# A helical minibinder against ribosomal protein uL23

The surface that this minibinder covers on large ribosomal subunit protein uL23 is a largely nonpolar patch, built from strands, neighboring helices and the C-terminal tail, with charged side chains around its rim.

Target sequence: MATITDPRDIILAPVISEKSYGLIEDNVYTFVVHPDSNKTQIKIAIEKIFDVKVDSVNTANRQGKRKRTRTGFGKRKSTKRAIVKLAAGSKPIDLFGAPA

Starting binder, 88 residues: HLLDRMIEEVARLMERLMAMSPSSEEYRRYLRALERTLRRIRRLKRRASGRRRRELMRMERDLHIYYKFYMALYKFHLEEMRARRAHQ

Backbone model:
Amino acid sequence: MATITDPRDIILAPVISEKSYGLIEDNVYTFVVHPDSNKTQIKIAIEKIFDVKVDSVNTANRQGKRKRTRTGFGKRKSTKRAIVKLAAGSKPIDLFGAPA
Amino acid sequence: HLLDRMIEEVARLMERLMAMSPSSEEYRRYLRALERTLRRIRRLKRRASGRRRRELMRMERDLHIYYKFYMALYKFHLEEMRARRAHQ
């Protein structure tokens, strides 16, 4: 079991989809996270990286729906996603705002 | 076909950034490559109309979000390094 404490190794990428865009107005954000991370680690990581206050985190595992590729080893399809709701009064995560 | 090739290029940049620690020396180089691709999309968008323009607008929006995300990780890395040196 690997212990992950570095926020930069926990939060891997934003999830960008029409569904995730619709949730931003509710202060809900979706991220790809390290498979071995837990909700507490994810909460702390988001709060540290973005200087926000998190109300709750829900996680979900996503399997790729793609067919097998020729290489296989670069296609580790198991992904973990975190659905992060910010606390009332928190500033938004500044990924989706208008450019400065 | 041009848009497809740009999408593939962005995907390769994202794969490298996802696999790379923000503390690595190459991270900033890939972050700048992402920025250059974003500028290219903006230029193509200004010349485009109709469906092509709408596709480029979506690409620009999405890539801007990725750029800001990886920039935020990099800035957090820099803040952590400054904090460690101030402690010494």
């Amino acid at each position: 079991m690997a212990t992950i404490t570095d926020p930069r190794d926990i939060i891997l990428a934003p999830v960008i989809s029409e569904k995730s865009y619709g949730l931003i107005e509710d202060n809900v954000y979706t991220f790809v996270v390290h498979p071995d991370s837990n909700k507490t680690q994810i909460k702390i990581a988001i709060e540290k990286i973005f200087d926000v206050k998190v109300d709750s985190v829900n996680t979900a595992n996503r399997q790729g729906k793609r067919k097998r590729t020729r290489t296989g080893f670069g296609k580790r399809k198991s992904t973990k996603r975190a659905i992060v709701k910010l606390a009332a009064g928190s500033k938004p995560i500044d990924l989706f705002g208008a450019p400065a | 076909h041009l848009l497809d090739r740009m999408i593939e290029e962005v995907a390769r940049l994202m794969e490298r950034l996802m696999a790379m620690s923000p503390s690595s020396e190459e991270y900033r180089r890939y972050l700048r490559a992402l920025e250059r691709t974003l500028r290219r999309i903006r230029r193509l968008k200004r010349r485009a109309s109709g469906r092509r323009r709408r596709e480029l607008m979506r690409m620009e929006r999405d890539l801007h979000i990725y750029y800001k995300f990886y920039m935020a990780l990099y800035k957090f890395h820099l803040e952590e390094m400054r904090a460690r040196r101030a402690h010494q």

The binder lays its third helix across the target's Pro14, Ile16, Phe50 and Leu95, and the loop after its first helix approaches the target's Arg8. All structures here are models, and the effects on binding are computed estimates, untested by experiment. Each mutant is made from the baseline, meaning the best design so far, and changed residues always belong to the binder.

1. The first mutant has tyrosine in place of Ala11, phenylalanine in place of His64 and arginine in place of Lys68. Ala11 has no stable contact, His64 rests on target Pro99, and Lys68 pairs with target Asp94 beside Leu95. Mutant and baseline are predicted to be equivalent, and the changes are dropped. Arg68 keeps the salt bridge, while Tyr11 reaches target Phe73, perhaps offsetting the lost Pro99 contact.

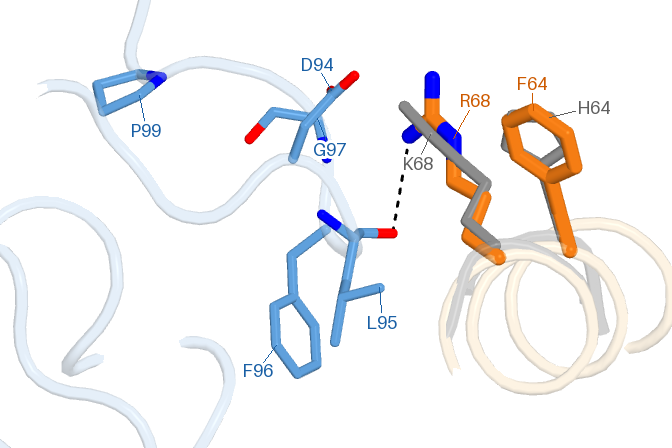
Arginine in place of Lys68 and phenylalanine in place of His64, with old side chains gray, new ones orange, and target Asp94, Leu95 and Pro99 blue. In every panel, a dashed line is a polar contact in that particular model; the discussion ignores those that don't recur across predictions.

2. Tyrosine goes in place of Arg61, which hydrogen-bonds to target Tyr21, and tryptophan in place of Tyr66, which covers target Pro14 and Ile16. Put simply, the pair is predicted to make the binder stick less tightly. Trp66 adds target Ala13, but Tyr61 touches Tyr21 without the hydrogen bond. That loss or the added bulk may be responsible.

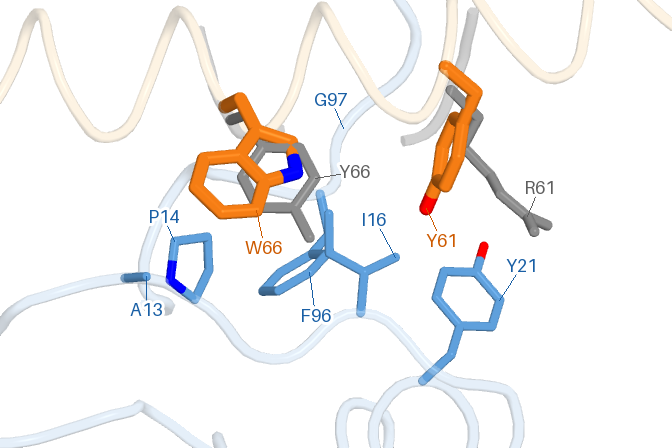
Tryptophan in place of Tyr66 and tyrosine in place of Arg61, near target Pro14, Ile16 and Tyr21.

3. This mutant has lysine in place of Asp62, leucine in place of Lys68 and phenylalanine in place of Leu73. On the target, Asp62 hydrogen-bonds to Tyr21, Lys68 pairs with Asp94, and Leu73 meets Arg8 and Ile49. With these applied, predicted binding is greatly reduced. No reliable pose emerges, so removed polar contacts and crowding at position 73 are only possible causes.

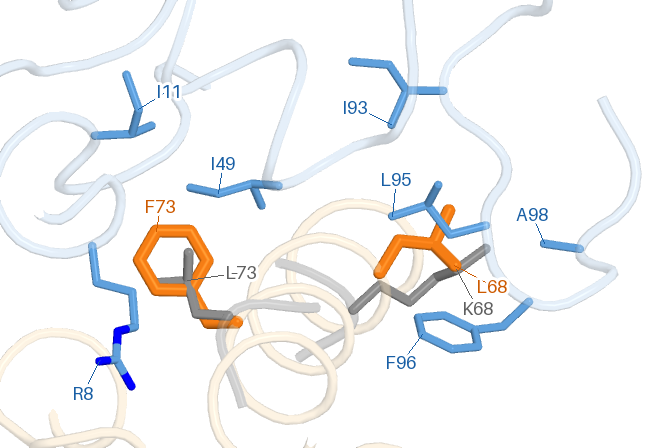
Leucine in place of Lys68 and phenylalanine in place of Leu73, near target Arg8, Ile49 and Leu95.

4. Methionine stands in place of His64, the neighbor of target Pro99, and arginine in place of Glu79, which has no regular partner. Computed against the baseline, the outcome is flat, and neither change is kept. Arg79 hydrogen-bonds to the backbone of target Lys48 and Ile49, but Met64 only grazes the tail and binder Asp62 and Lys68 lose hydrogen bonds. Gains and losses may cancel.

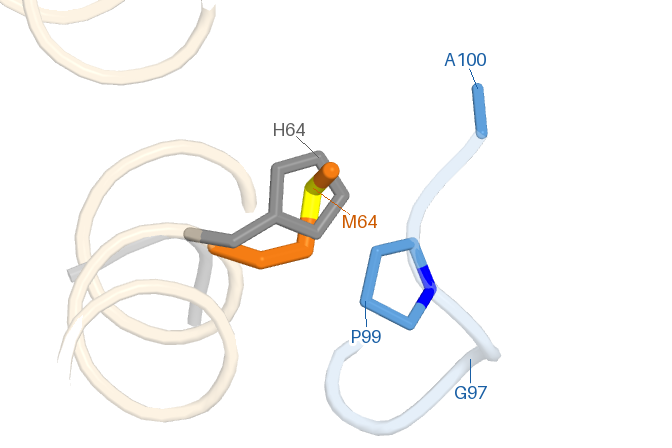
Methionine in place of His64, near target Gly97, Pro99 and Ala100.

5. The changes are histidine in place of Phe69, phenylalanine in place of Tyr70 and phenylalanine in place of Leu73. Phe69 nestles among target Pro14, Phe31, Phe50 and Leu95, Tyr70 hydrogen-bonds to the target's Leu12 backbone, and Leu73 meets its Arg8 and Ile49. In terms of predicted binding, this is a long step backward. The pose is uncertain, but a polar ring in a nonpolar pocket and a missing hydroxyl are plausible costs.

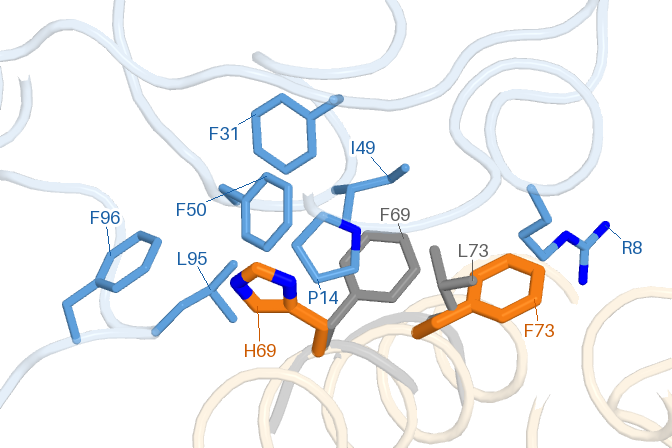
Histidine in place of Phe69 and phenylalanine in place of Leu73, overlaid on the earlier pose near target Pro14, Ile49 and Phe50.

6. Lysine goes in place of Met20, a loop residue without lasting contact, and valine in place of Ile65, which sits among target Pro14, Ile16, Tyr21, Leu95 and Phe96. The mutant is predicted to be far better and becomes the baseline. Val65 keeps the same neighbors, and Lys20 merely brushes target Asp9. New hydrogen bonds join the binder's Ser21 backbone to Asp9, and its Pro22 backbone and Tyr27 to target Arg8. The smaller valine may let the binder settle differently, though neither change is isolated.

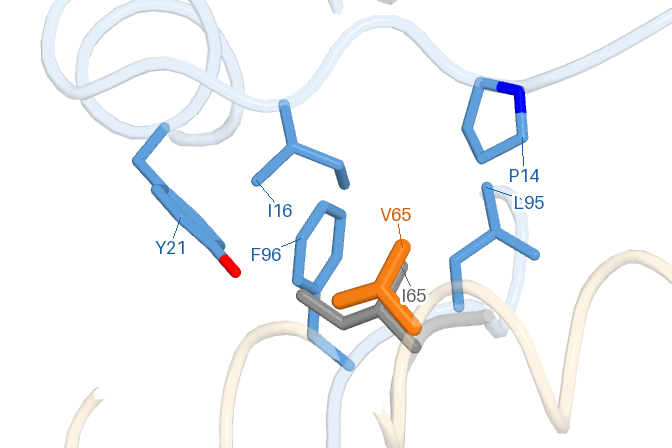
Valine in place of Ile65, among target Pro14, Ile16, Tyr21, Leu95 and Phe96.

7. This mutant has phenylalanine in place of both Met18 and Lys68, and tryptophan in place of His77. The old residues respectively touch target Ala13, pair with Asp94 and hydrogen-bond to Arg8. Put simply, the binder is expected to stick far less tightly. All the new rings contact the target, but both polar links vanish, as does the bond from binder Arg61 to target Tyr21. Aromatic packing apparently fails to compensate.

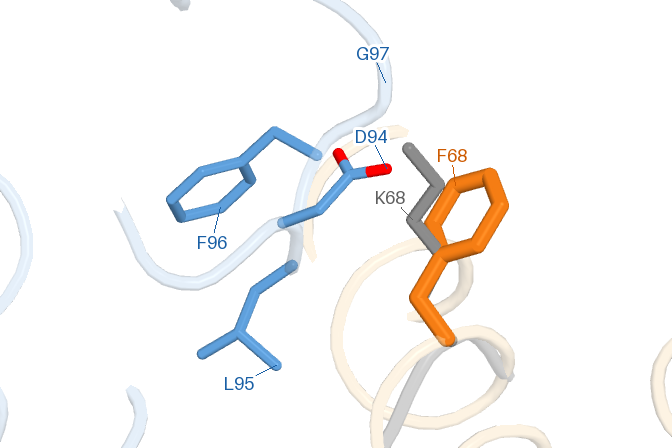
Phenylalanine in place of Lys68, near target Asp94, Leu95 and Gly97.

8. Histidine stands in place of Ser21, whose backbone bonds to target Asp9, and threonine in place of Val65, in the nonpolar cluster around target Ile16. With both applied, modeled binding is reduced. His21 still bonds to Asp9, but binder Pro22 and Tyr27 lose their bonds to target Arg8. Thr65 loses target Tyr21 and Leu95, suggesting that a hydroxyl suits this cluster poorly.

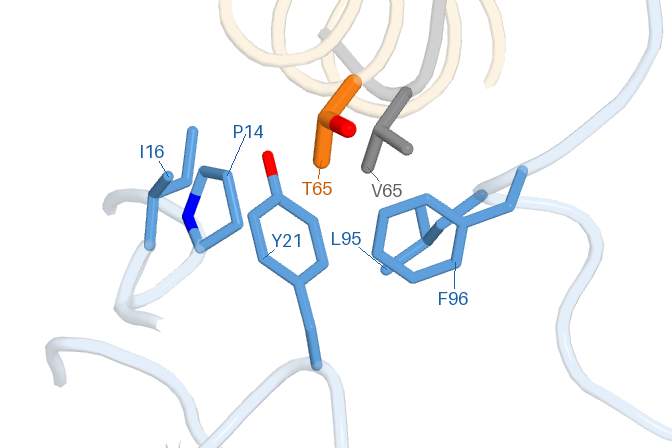
Threonine in place of Val65, among target Pro14, Ile16, Tyr21 and Leu95.

9. The changes are methionine in place of Lys20 and glycine in place of Ser21, both beside target Asp9, and isoleucine in place of Val65, beside target Ile16. Computed against the baseline, the outcome is strongly negative. Ile65 retains valine's partners, but the loop lets go of Asp9 and the Pro22 and Tyr27 bonds to target Arg8 disappear. Glycine's flexibility may compound the return to the starting residues.

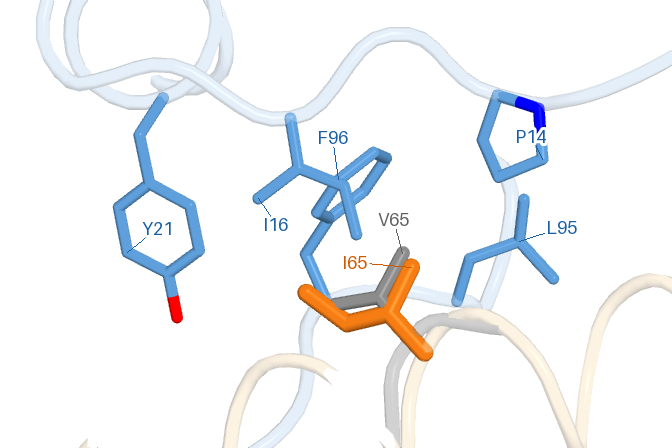
Isoleucine in place of Val65, among target Pro14, Ile16 and Phe96.

10. Isoleucine in place of Val65, in the same cluster, now accompanies threonine in place of Ser21, the partner of target Asp9. In terms of predicted binding, this is a step backward. Thr21 adds a side-chain bond to Asp9, yet binder Pro22 and Tyr27 again lose their bonds to target Arg8. Every design with Ile65 lacks these bonds, hinting that its size affects the loop's position.

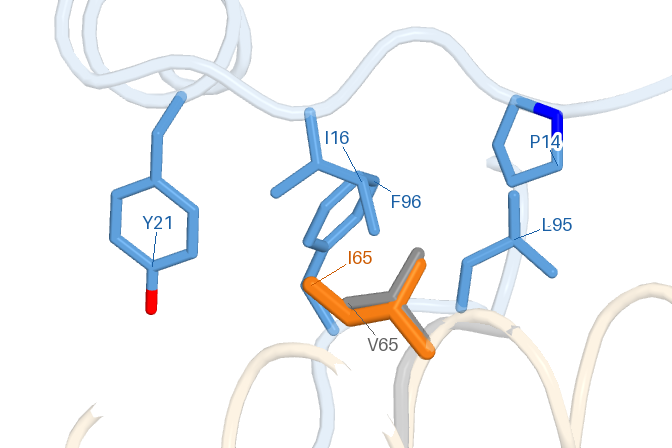
Isoleucine in place of Val65, beside target Ile16, Tyr21 and Leu95.

11. This mutant has methionine in place of Arg61, histidine in place of Lys68 and glutamate in place of Phe76. Arg61 and Lys68 form salt bridges with target Glu18 and Asp94, while Phe76 covers target Pro7, Arg8, Lys48 and Ile49. The prediction is worse than for the baseline. Glu76 pairs with Lys48 and His68 bonds to the target's Gly97 backbone, seemingly too little to repay the former salt bridges and the lost packing against Pro7 and Ile49.

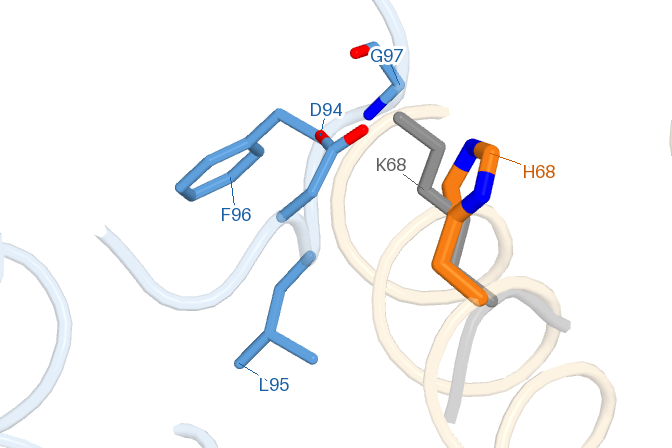
Histidine in place of Lys68, near target Asp94, Leu95 and Gly97.

12. Leucine goes in place of both Tyr66 and His77, and arginine in place of Lys68. On the target, Tyr66 covers Pro14 and Ile16, His77 hydrogen-bonds to Arg8, and Lys68 pairs with Asp94. Put simply, the binder is predicted to stick more tightly, and this mutant becomes the baseline. Both leucines preserve the packing, and binder Tyr27 and Leu73 also lie against Arg8. Arg68 keeps the salt bridge and bonds to the backbone of target Gly97 and Ala98. Its broad guanidinium group may help hold the tail, although mutant 1 carries it without net gain.

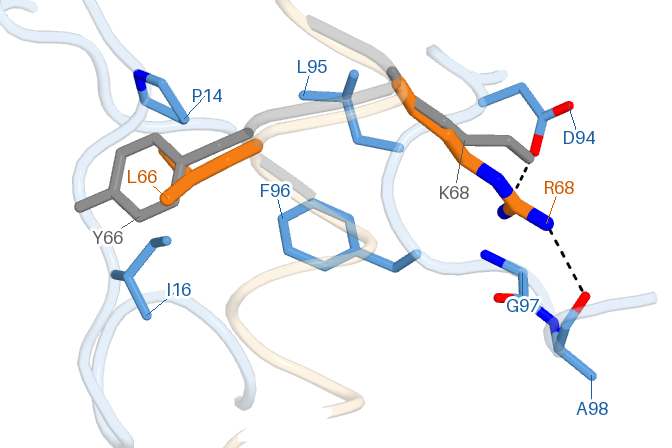
Arginine in place of Lys68 and leucine in place of Tyr66, near target Pro14, Ile16, Asp94 and Gly97.

13. Arginine stands in place of Ser21, whose backbone and hydroxyl now bond to target Asp9, and methionine in place of His64, beside target Pro99. With these applied, binding is expected to weaken. Arg21 pairs with target Asp6 and Asp9 but approaches the like-charged Arg8, while Met64 only skims target Leu95. Repulsion may contribute, along with the loss of the binder's Tyr27 hydrogen bond and Arg68 salt bridge.

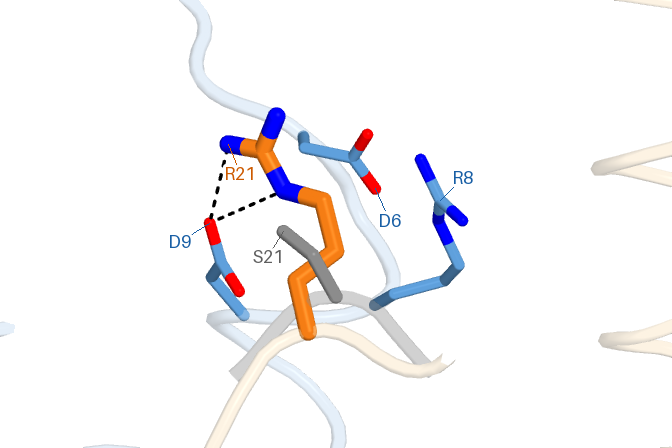
Arginine in place of Ser21, near target Asp6, Arg8 and Asp9.

14. The changes are isoleucine in place of Arg68, which grips the target's tail, and valine in place of Phe69, which fills the central pocket. Computed against the baseline, the outcome is negative. Ile68 retains only target Leu95, and Val69 only target Pro14 and Phe50. Binder Arg61 and His64 gain tail contacts, but the shorter side chains probably leave too much uncovered.

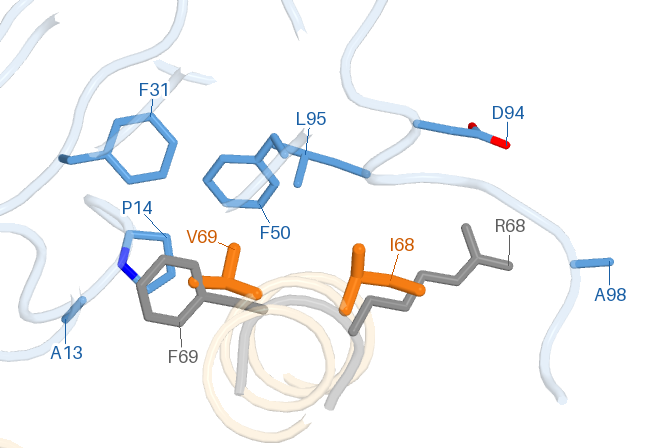
Valine in place of Phe69 and isoleucine in place of Arg68, near target Pro14, Phe50, Asp94 and Leu95.

15. Glutamine goes in place of Leu66, over target Pro14 and Ile16, and glutamate in place of Leu73, against target Arg8 and Ile49. In terms of predicted binding, this is a major setback. No dependable pose is found. Burying polar groups on nonpolar surface means stripping away their water, a likely penalty here.

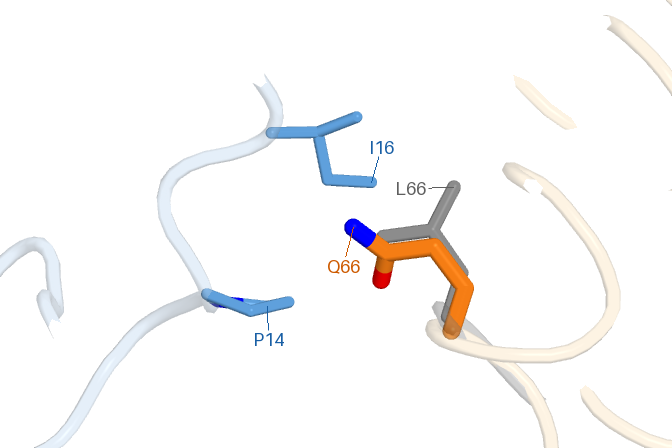
Glutamine in place of Leu66, overlaid on the earlier pose near target Pro14 and Ile16.

16. This mutant has proline in place of Ser21, lysine in place of Phe69 and isoleucine in place of Leu73, altering the partners of target Asp9, the central pocket and target Ile49. It is predicted to be far worse than the baseline. The binder adopts a different pose, with none of the new residues in stable contact. The pocket probably disfavors a charge, and proline lacks a backbone hydrogen to donate.

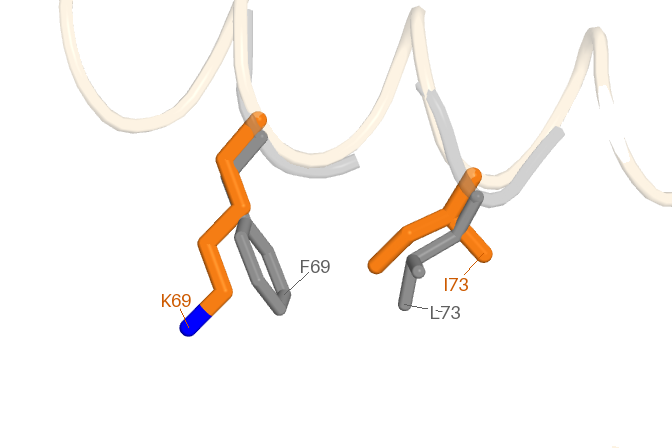
Lysine in place of Phe69 and isoleucine in place of Leu73, with the old binder overlaid on the mutant's pose.

17. The changes are asparagine in place of Ser21, glutamate in place of Asp62 and glutamate in place of Leu73, whose target partners include Asp9, Tyr21 and Ile49 respectively. Put simply, the binder is predicted to hold far less tightly. Asn21 keeps only the backbone bond, Glu62 loses Tyr21, and binder Arg61 no longer pairs with target Glu18. Glu73 retains leucine's neighbors, but its charge presumably suits Ile49 poorly.

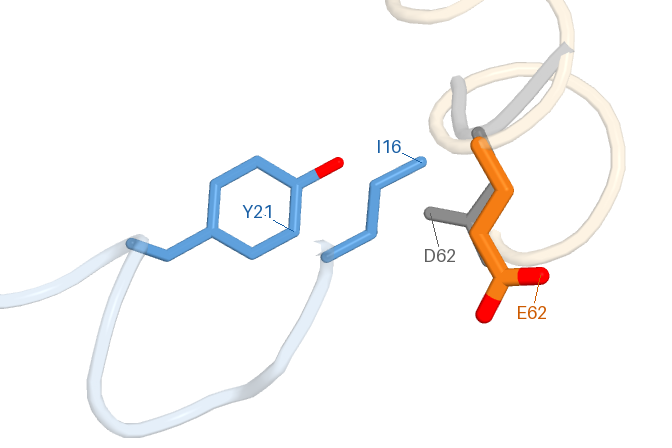
Glutamate in place of Asp62, near target Ile16 and Tyr21.

18. Methionine stands in place of both His64, beside target Pro99, and Leu73, beside target Arg8 and Ile49. With both applied, modeled binding is roughly maintained, and the baseline stays. Met73 reproduces leucine's contacts, as a flexible nonpolar chain can, while Met64 hardly reaches the target. Binder Arg68 loses its links to target Asp94 and Gly97, suggesting that these are not indispensable.

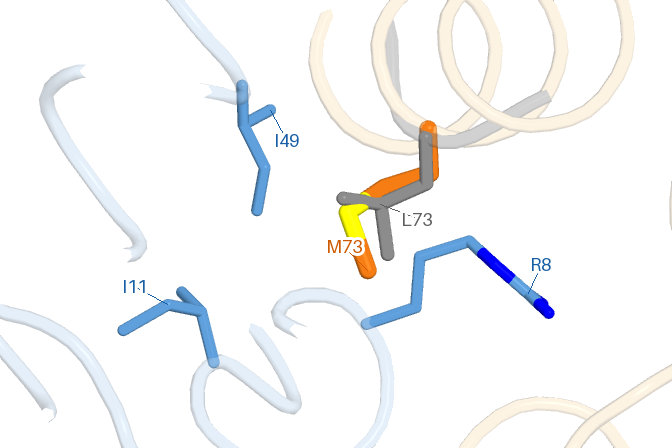
Methionine in place of Leu73, near target Arg8, Ile11 and Ile49.

19. This mutant has asparagine in place of Ser21, methionine in place of His64 and tyrosine in place of Leu77, which contact target Asp9, Pro99 and Arg8 respectively. In terms of predicted binding, it falls behind the baseline. Tyr77 still meets Arg8 and Met64 grazes target Leu95, but Asn21 and binder Pro22 lack the loop's hydrogen bonds. Since Met64 also occurs in neutral mutants, the loosened loop is a likelier cause.

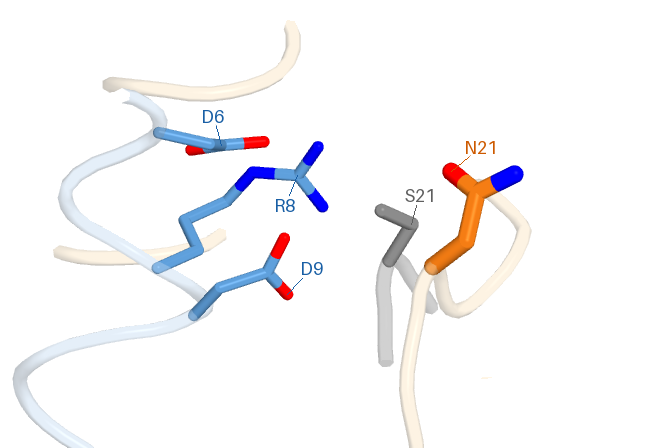
Asparagine in place of Ser21, near target Asp6, Arg8 and Asp9.

The best design overall is mutant 12, predicted to bind far better than the start, with a confidently modeled interface. It carries Lys20 and Val65 from mutant 6, together with Leu66, Arg68 and Leu77.

Final sequence: HLLDRMIEEVARLMERLMAKSPSSEEYRRYLRALERTLRRIRRLKRRASGRRRRELMRMERDLHVLYRFYMALYKFLLEEMRARRAHQ

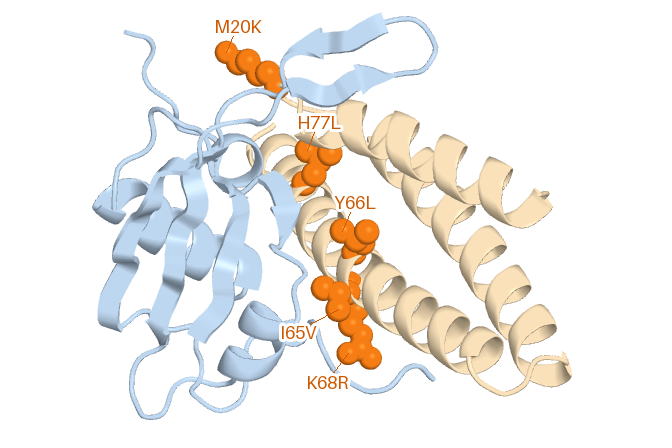
The final complex, with the target pale blue, the binder pale orange and side chains that differ from the start as orange spheres.

The predictions favor a nonpolar face on the binder's third helix, although changes made in groups leave each preference an inference. Phe69 fills the pocket by target Phe31 and Phe50, small Val65 and Leu66 cover target Pro14 and Ile16, and leucine or methionine at 73 joins Phe76 against target Arg8 and Ile49. Binder Leu77 also rests on Arg8, while position 64 appears tolerant.

At the rim, the models favor arginine or lysine at 68 facing the target's tail, Arg61 and Asp62 facing target Glu18 and Tyr21, and Tyr70 bonding to the target's Leu12 backbone. They also favor serine at 21 beside target Asp9, with binder Pro22 and Tyr27 bonded to target Arg8. They disfavor mutants that put polar or charged groups on the nonpolar face, shrink Phe69, place phenylalanine at 73, remove the positive charge at 68 or replace Ser21.